User: The target is the addiction module toxin RelE from Eubacteriales: MVDGGQSGGSRPICRRLSQASFRIYRGKRGDAMMRTIKIYVPPGQPGPLLEFLPTLDEKLRRKLLQQIVRLSQIHLCDLKEPHFKHFVLEKYNQLYELREKNKVLARIIFTIRDGDIILLAPFIKRQPRDTMKALEQSLKMLADIRDAPEFAVNMKWEEYL

The starting minibinder, our first template, is: QAEPLDDEEAMNLALILLNIAKNPEDFIREMRRNGASDEQVKRGLRVYIFFQGLDIADYAKYLQ

The two are predicted to dock like this:
């Protein structure tokens, strides 16, 4: 593992993992080097993300899924533009946005809870109000998860291929 | 060699290898070397093929 941390960080720097880094991952005390990706799935339904991804062309879907993979491996210091945004307004400051584009602007609102990523409302951004709608939808999903934690389920990667 | 992986660990390894493995054969070798079962390798390989934009039919012998 290569360490190049900036301003006084003692955490490993945000860089690509290698085979040697994976062997270190296996040897460490079970510390999560990778974040679990969870998605919102209400009972009896596939959930917004599973319904959204097939509507994208294959190139955009692959790029978006690649960003989700990156999100599972990234240190918080790398959650920054252009692919990530943290919302600063107090009502929404637990929320982040993952971004990709190919002809259209695809977005996924997410939060981080106990080191895990929870993917919430996905959407196509055409106007600023689309973001506000997705933020409000995401707060409702978080309320659902608070009341029923089983609605946040582990992402099964093979289901989105 | 390496201790067996649970399914979450195996998928995490597969996701790490997306940017490390040189080709599907290298991916398979690295998965096995790190303790992945045959079923875990198959699941990981499907993910790897998708992200690399490869044709899954070319790797049928590894998937069945």
């Amino acid at each position: 593992m290569v360490d190049g941390g900036q301003s006084g960080g003692s955490r490993p720097i945000c860089r690509r993992l290698s085979q040697a880094s994976f062997r270190i991952y296996r040897g460490k005390r079970g510390d999560a080097m990778m974040r679990t990706i969870k998605i919102y799935v209400p009972p009896g339904q596939p959930g917004p993300l599973l319904e959204f991804l097939p509507t994208l062309d294959e190139k955009l879907r692959r790029k978006l899924l690649q960003q989700i993979v990156r999100l599972s491996q990234i240190h918080l210091c790398d959650l920054k533009e252009p692919h990530f945004k943290h919302f600063v307004l107090e009502k929404y400051n637990q929320l982040y946005e993952l971004r990709e584009k190919n002809k259209v602007l695809a977005r996924i609102i997410f939060t981080i809870r106990d080191g895990d990523i929870i993917l919430l409302a996905p959407f196509i951004k055409r106007q600023p109000r689309d973001t506000m709608k997705a933020l409000e939808q995401s707060l409702k999903m978080l309320a659902d998860i608070r009341d029923a934690p089983e609605f946040a389920v582990n992402m099964k990667w093979e289901e989105y291929l | 060699q390496a201790e067996p992986l649970d399914d979450e660990e195996a998928m995490n390894l597969a996701l790490i290898l997306l940017n490390i493995a040189k080709n599907p054969e290298d991916f398979i070798r690295e998965m096995r070397r790190n303790g992945a079962s045959d079923e875990q390798v198959k699941r990981g390989l499907r993910v790897y093929i998708f992200f690399q934009g490869l044709d899954i039919a070319d790797y049928a012998k590894y998937l069945q």

All structures and binding effects here are computed predictions, not measurements.

The first variant combines p.Pro4Lys and p.Met11Gly. Binder Pro4 is a loop residue with no steady contact, while Met11, in helix 1, rests against target Trp157. Is affinity predicted to fall?

Expert: Yes, predicted affinity is lost, and no reliable binding pose emerges. Glycine removes a hydrophobic side chain and can loosen a helix, a plausible cause, though the two replacements are not separated.

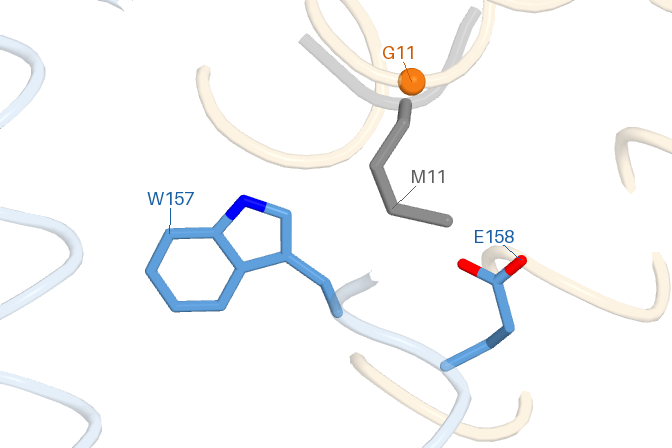
The p.Met11Gly site, with the old side chain gray, the new residue orange, and target Trp157 and Glu158 blue. These views use one predicted model apiece and draw its polar contacts as dashes; the text follows the consensus of the predictions, so the two can differ.

User: Binder Leu15, in helix 1, touches target Met34, Val69 and Trp157 and makes a backbone hydrogen bond to Gln73. True or false: p.Leu15Trp would outperform the template.

Expert: False, it is predicted to underperform badly. The binder cannot be placed with confidence, perhaps because the indole is too large for the space leucine fills.

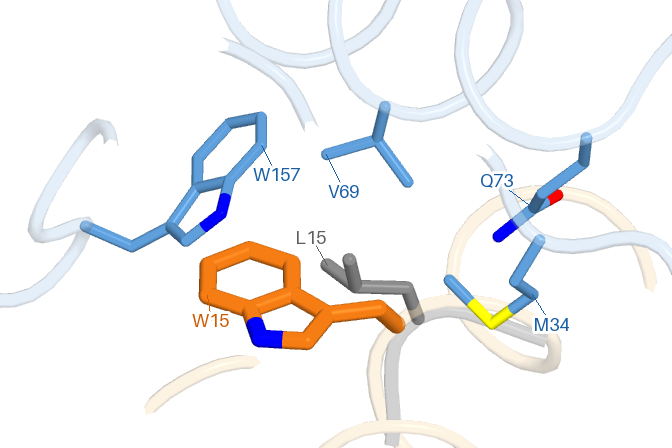
Replacement p.Leu15Trp among target Met34, Val69, Gln73 and Trp157.

User: I only have budget for variants expected to improve binding. Does p.Pro4Gln with p.Leu5Tyr, p.Met11Asn and p.Arg33Thr qualify? Of these binder residues, only Met11 has a steady partner, target Trp157.

Expert: It doesn't; predicted binding goes down, and the pose is uncertain. Losing methionine again accompanies a decline, which suggests that its nonpolar contact matters, although the other replacements may contribute.

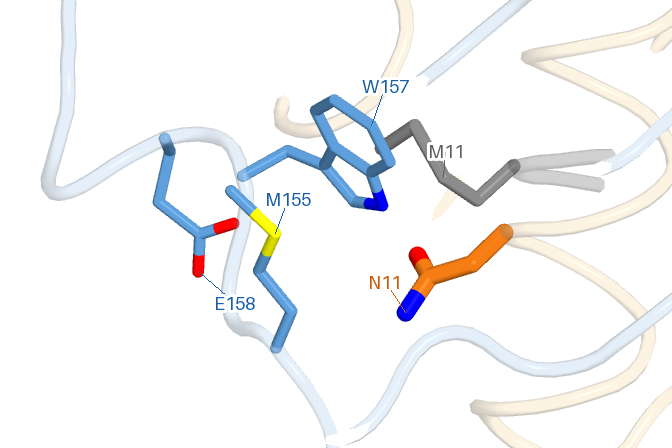
Replacement p.Met11Asn near target Met155, Trp157 and Glu158.

User: Binder Glu8 hydrogen-bonds to target Thr36, and binder Ile16 and Leu18 touch target Met34 and Val69, respectively. Binder Phe50, in helix 3, meets target Arg62, Leu65 and Leu161. Any binding penalty from combining p.Glu8Ala, p.Ile16Ala, p.Leu18Ile and p.Phe50Leu?

Expert: Yes, a predicted penalty, with no dependable pose. Trimming or reshaping several interface side chains probably leaves gaps, but no single replacement can be blamed.

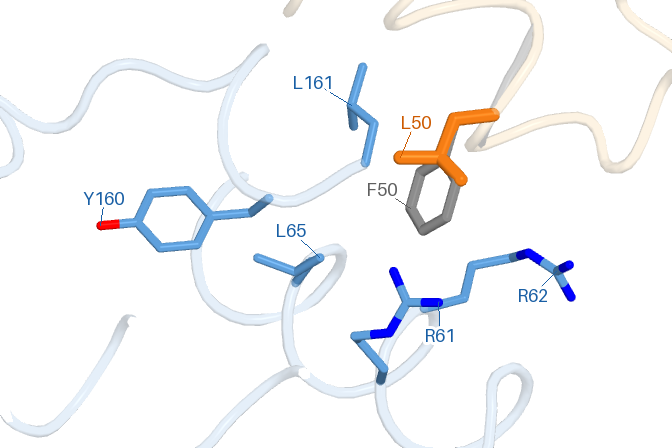
Replacement p.Phe50Leu, overlaid on the template's pose, with target Arg62, Leu65 and Leu161.

User: Evaluate the effect of p.Leu5Lys plus p.Arg33Glu on affinity. Neither the binder's loop residue Leu5 nor its helix 2 residue Arg33 steadily touches the target.

Expert: There is no discernible effect on computed affinity. The pose moves, but neither new side chain finds a lasting partner, which may be why the charges are tolerated.

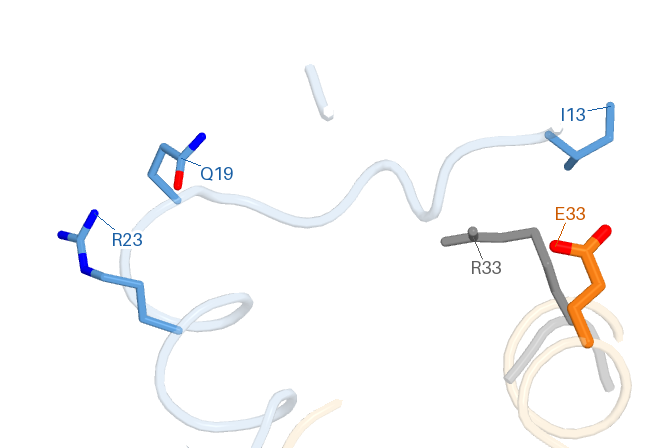
Replacement p.Arg33Glu with target Ile13, Gln19 and Arg23.

User: Binder Glu30, in helix 2, also lacks a stable contact. Is p.Glu30Ile an upgrade over the template?

Expert: No, it's a sideways move in the predictions. Isoleucine seems to find nothing to rest against. Elsewhere, binder Glu9 picks up target Arg26 without evident benefit.

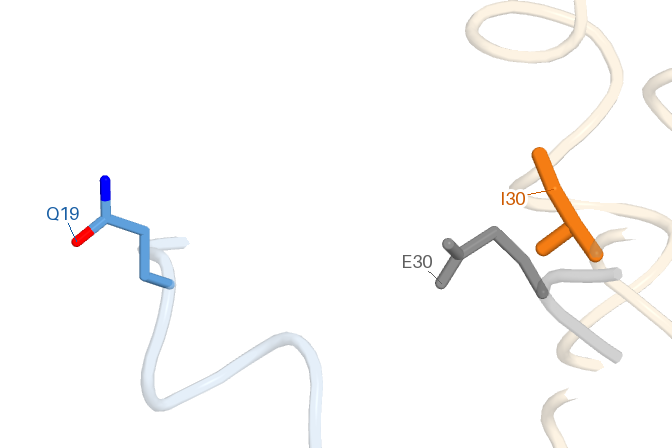
Replacement p.Glu30Ile with target Gln19.

User: Binder Glu8, in helix 1, has that hydrogen bond to target Thr36. Does the p.Glu8Tyr variant lose affinity?

Expert: No, predicted affinity is preserved. Tyrosine keeps the hydrogen bond and also leans against that threonine, so the negative charge appears dispensable. The starting design remains the template.

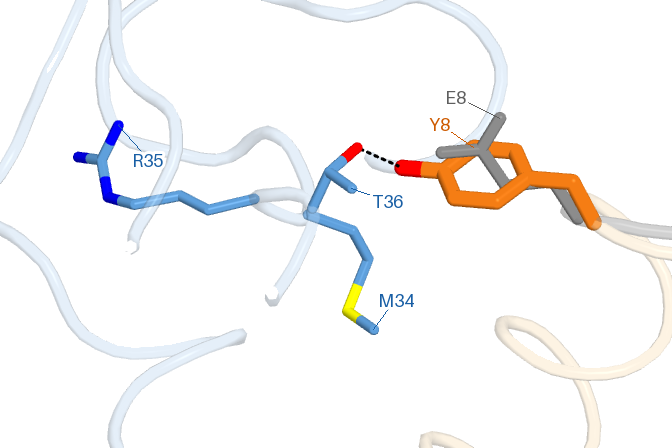
Replacement p.Glu8Tyr beside target Met34, Arg35 and Thr36.

User: Binder Glu8 bonds to target Thr36, and binder Leu15 sits among target Met34, Val69 and Trp157. Binder Asn34 has no steady partner, and binder Gly53 just grazes target Arg62. True or false: p.Glu8Arg, p.Leu15Ile, p.Asn34Asp and p.Gly53Ile together would outperform the template.

Expert: False, the variant is expected to underperform by a wide margin, and no convincing complex forms. Isoleucine branches nearer the backbone and may fit leucine's site poorly, but the accompanying replacements cloud that reading.

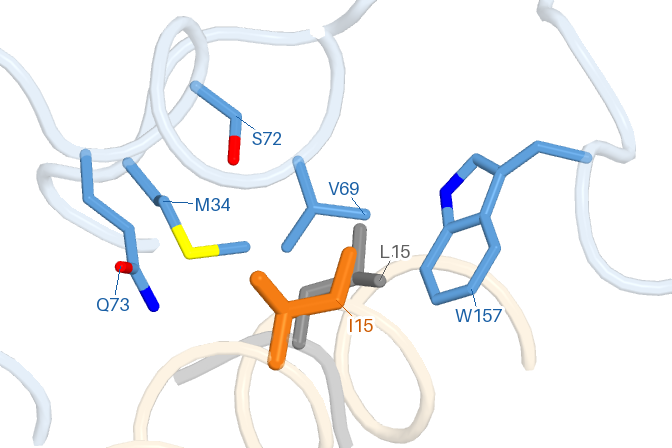
Replacement p.Leu15Ile among target Met34, Val69 and Trp157.

User: Does p.Glu3Lys with p.Glu8Gln, p.Ile20Glu and p.Gly44Ala qualify for my improvements-only budget? Of these binder positions, only Glu8 holds a contact, with target Thr36.

Expert: It qualifies; predicted binding goes up, and this becomes the template. Binder Gln8 only brushes target Asp31 and Asn154, and the others make no steady contact, so contacts don't explain the gain. Alanine in place of glycine might stabilize helix 3, but that replacement is not isolated.

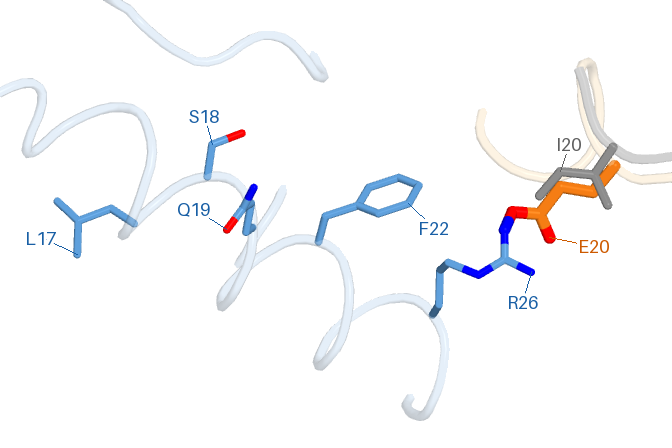
Replacement p.Ile20Glu with target Ser18, Gln19 and Phe22.

User: Binder Ile16, in helix 1, lies against target Met34. Any binding penalty from p.Ile16Glu?

Expert: Yes, a modelled penalty. Glutamate merely skims target Ser21, Phe22, Arg23, Tyr25 and Gln73. A carboxylate is costly to bury, so it probably cannot substitute for the hydrophobic contact with methionine.

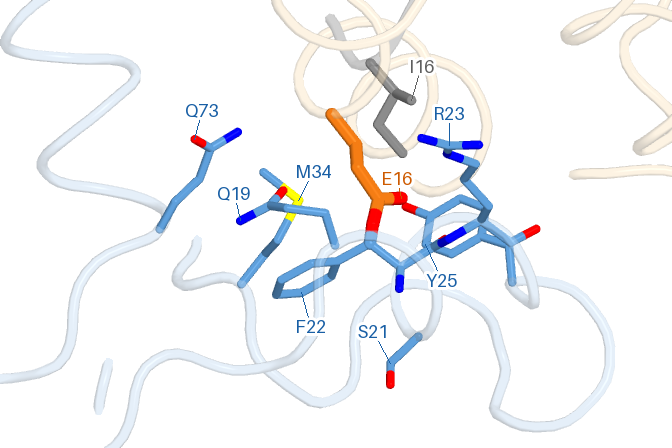
Replacement p.Ile16Glu with target Phe22, Arg23, Met34 and Gln73.

User: Binder Phe51, in helix 3, contacts target Leu65, Gln66, Val69 and Trp157. Evaluate the effect of p.Phe51Met on affinity.

Expert: Predicted affinity increases greatly, and the replacement joins the template. Methionine gives up target Val69, keeps the other partners and adds a backbone hydrogen bond to target Gln66. Binder Val47 now reaches target Glu158, and binder Phe50 reaches target Glu58 and Arg61. A flexible, still nonpolar chain probably lets the helix settle better than the rigid ring does.

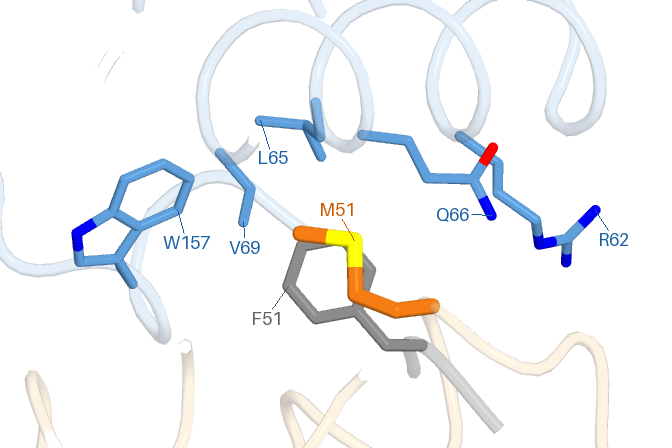
Replacement p.Phe51Met among target Leu65, Gln66, Val69 and Trp157.

User: Binder Val47 touches target Trp157 and Glu158, and binder Phe50 spans target Glu58, Arg61, Arg62, Leu65 and Leu161. Binder Lys3 has no steady partner, and binder Arg33 sits near the like-charged target Arg23. Is p.Lys3Pro with p.Arg33Ala, p.Val47Leu and p.Phe50Trp an upgrade?

Expert: No, it's a large predicted downgrade, with a shifted pose. Binder Leu47 touches target Leu161 instead, binder Trp50 lacks the target Glu58 contact, and binder Leu5 leaves target Phe22. The new proline and alanine make no steady contact. Extra bulk on helix 3 may unseat it, though the cause is not isolated.

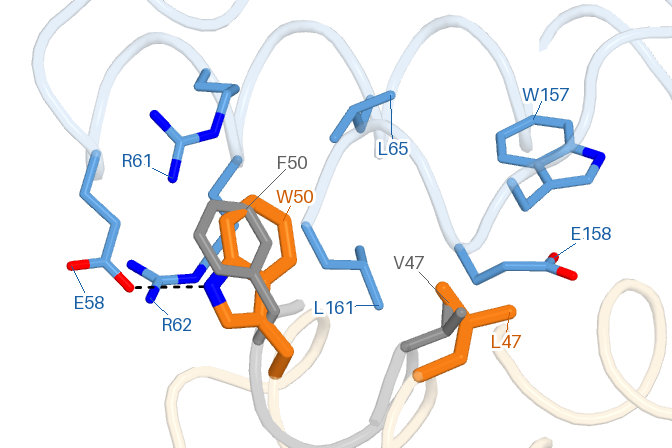
Replacements p.Phe50Trp and p.Val47Leu with target Glu58, Arg62, Trp157 and Leu161.

User: Binder Glu9, in helix 1, rests against target Arg26. Does the p.Glu9Ile variant lose affinity?

Expert: No, computed affinity is preserved. Isoleucine has no lasting partner, the pose moves, and binder Leu5 parts from target Phe22. Both lost contacts therefore seem to contribute little.

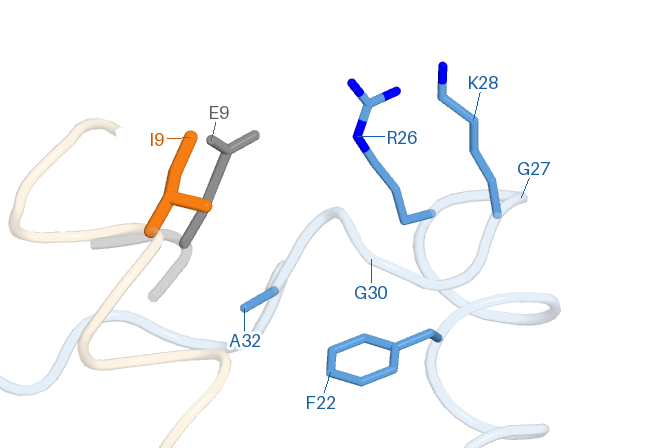
Replacement p.Glu9Ile with target Phe22, Arg26 and Lys28.

User: Binder Glu9 touches target Arg26, and binder Leu15 touches target Met34, Val69 and Trp157. True or false: p.Glu9Lys plus p.Leu15Pro would outperform the template.

Expert: False, it is predicted to fall far short. Lysine has no steady partner, and proline keeps target Met34 and Val69 but misses Trp157. The binder shifts: its Leu5 and Leu13 leave target Phe22, while its Gln8 hydrogen-bonds to target Asn154 and its Arg43 forms a salt bridge with target Glu158. Proline probably distorts helix 1, though lysine may share the blame.

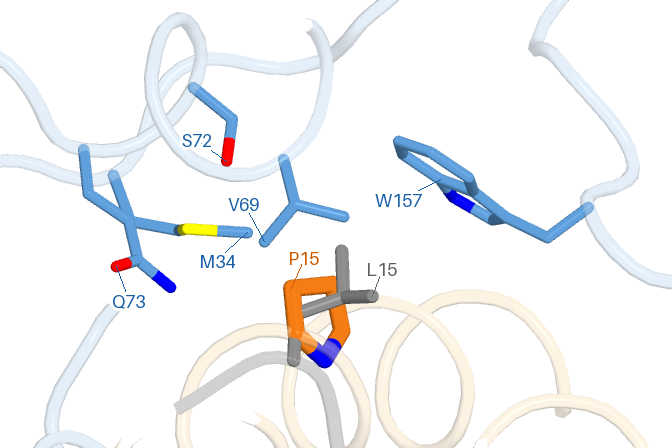
Replacement p.Leu15Pro among target Met34, Val69 and Trp157.

User: Binder Leu13 contacts target Phe22, while binder Val47, Phe50 and Met51 cover the patch around target Leu65 and Trp157. Does p.Leu13His with p.Val47Ser, p.Phe50Met and p.Met51Gln earn a place in my budget?

Expert: It doesn't; predicted binding drops sharply, leaving no trustworthy pose. Several nonpolar side chains turn polar and a ring disappears, which together likely erodes the hydrophobic interface.

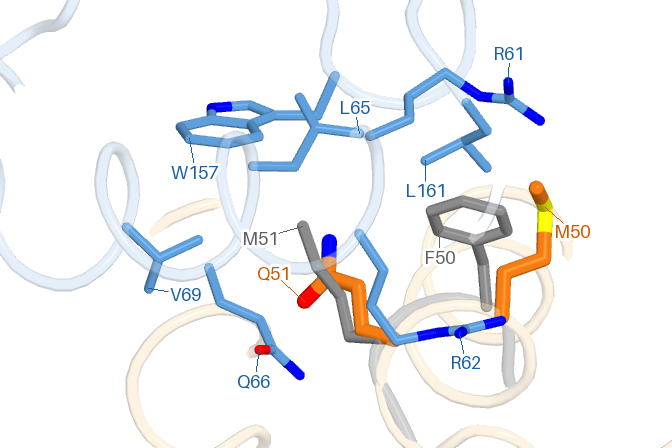
Replacements p.Met51Gln and p.Phe50Met, overlaid on the template's pose, with target Arg62, Leu65 and Trp157.

User: Any binding penalty from p.Glu9Met plus p.Gln52Lys? Binder Glu9 touches target Arg26, and binder Gln52, in helix 3, has no stable contact.

Expert: None; it's a predicted bonus, and both enter the template. Methionine only grazes target Phe22 and Arg26, lysine finds no steady partner, and binder Leu5 loses target Phe22. These contacts leave the gain unexplained, and either replacement could be responsible.

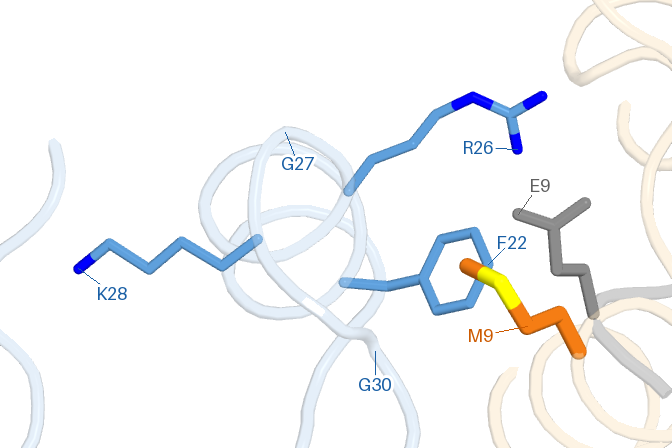
Replacement p.Glu9Met with target Phe22 and Arg26.

User: Binder Lys3 now makes a backbone hydrogen bond to target Arg26. Binder Glu20 touches target Ser18 and Gln19, hydrogen-bonding to the latter's backbone. Evaluate the effect of p.Lys3Glu plus p.Glu20Gly on affinity.

Expert: No effect is discernible in the predictions. Binder Glu3 scarcely reaches target Arg26, and glycine has no steady contact. The old interactions may be peripheral, or offset by a new hydrogen bond from binder Gln8 to target Asn154.

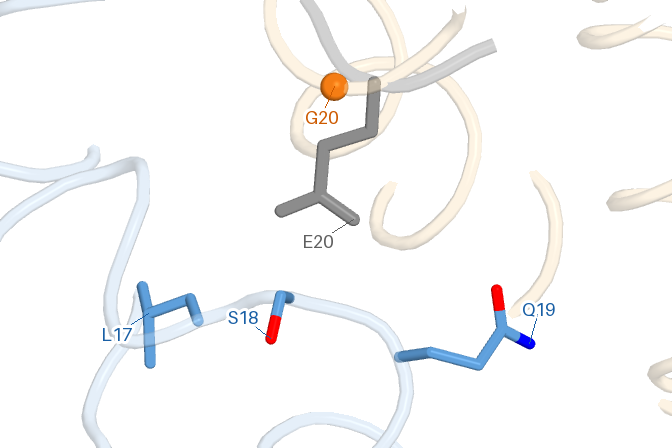
Replacement p.Glu20Gly with target Leu17, Ser18 and Gln19.

User: Binder Arg33 still lies near target Arg23. Is p.Arg33Ala alone an upgrade over the template?

Expert: No, it's a sideways move for predicted binding. The pose shifts and alanine makes no lasting contact. Any repulsion between the arginines is probably weak, perhaps screened by water.

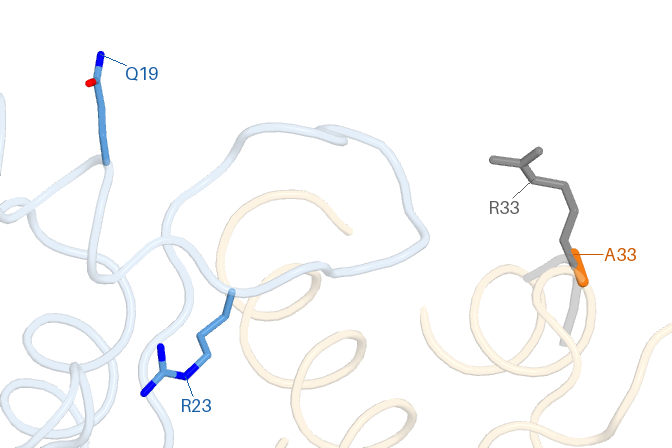
Replacement p.Arg33Ala with target Gln19 and Arg23.

User: Which design comes out best overall?

Expert: The current template, predicted to bind far better than the start, carries p.Glu3Lys, p.Glu8Gln, p.Glu9Met, p.Ile20Glu, p.Gly44Ala, p.Phe51Met and p.Gln52Lys: QAKPLDDQMAMNLALILLNEAKNPEDFIREMRRNGASDEQVKRALRVYIFMKGLDIADYAKYLQ

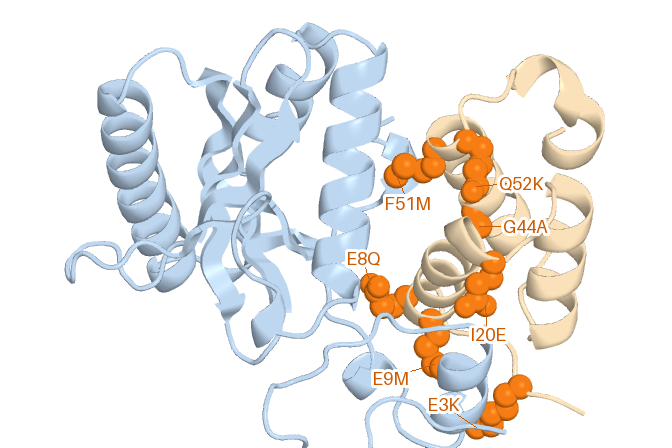
The whole final complex, with the target pale blue, the binder pale orange, and side chains that differ from the start as orange spheres.

User: What does this target want from a binder?

Expert: The predictions favor well-fitted nonpolar side chains on two helices. On helix 1, binder Met11, Leu15 and Leu18 cover target Met34, Val69 and Trp157, while binder Leu13 and Ile16 meet target Phe22. On helix 3, the binder's compact Val47, aromatic Phe50 and flexible Met51 engage the surface around target Arg62, Leu65, Gln66 and Trp157. Methionine at 51 is the one gain traced to a single replacement.

Binder positions 3, 5, 8, 9, 20, 30 and 33 appear more forgiving. The predictions argue against tryptophan at 15 and glutamate at 16. Less directly, combined variants warn against proline or isoleucine at 15, glycine or asparagine at 11, extra bulk at 47 and 50, and polar residues at 13, 47 and 51.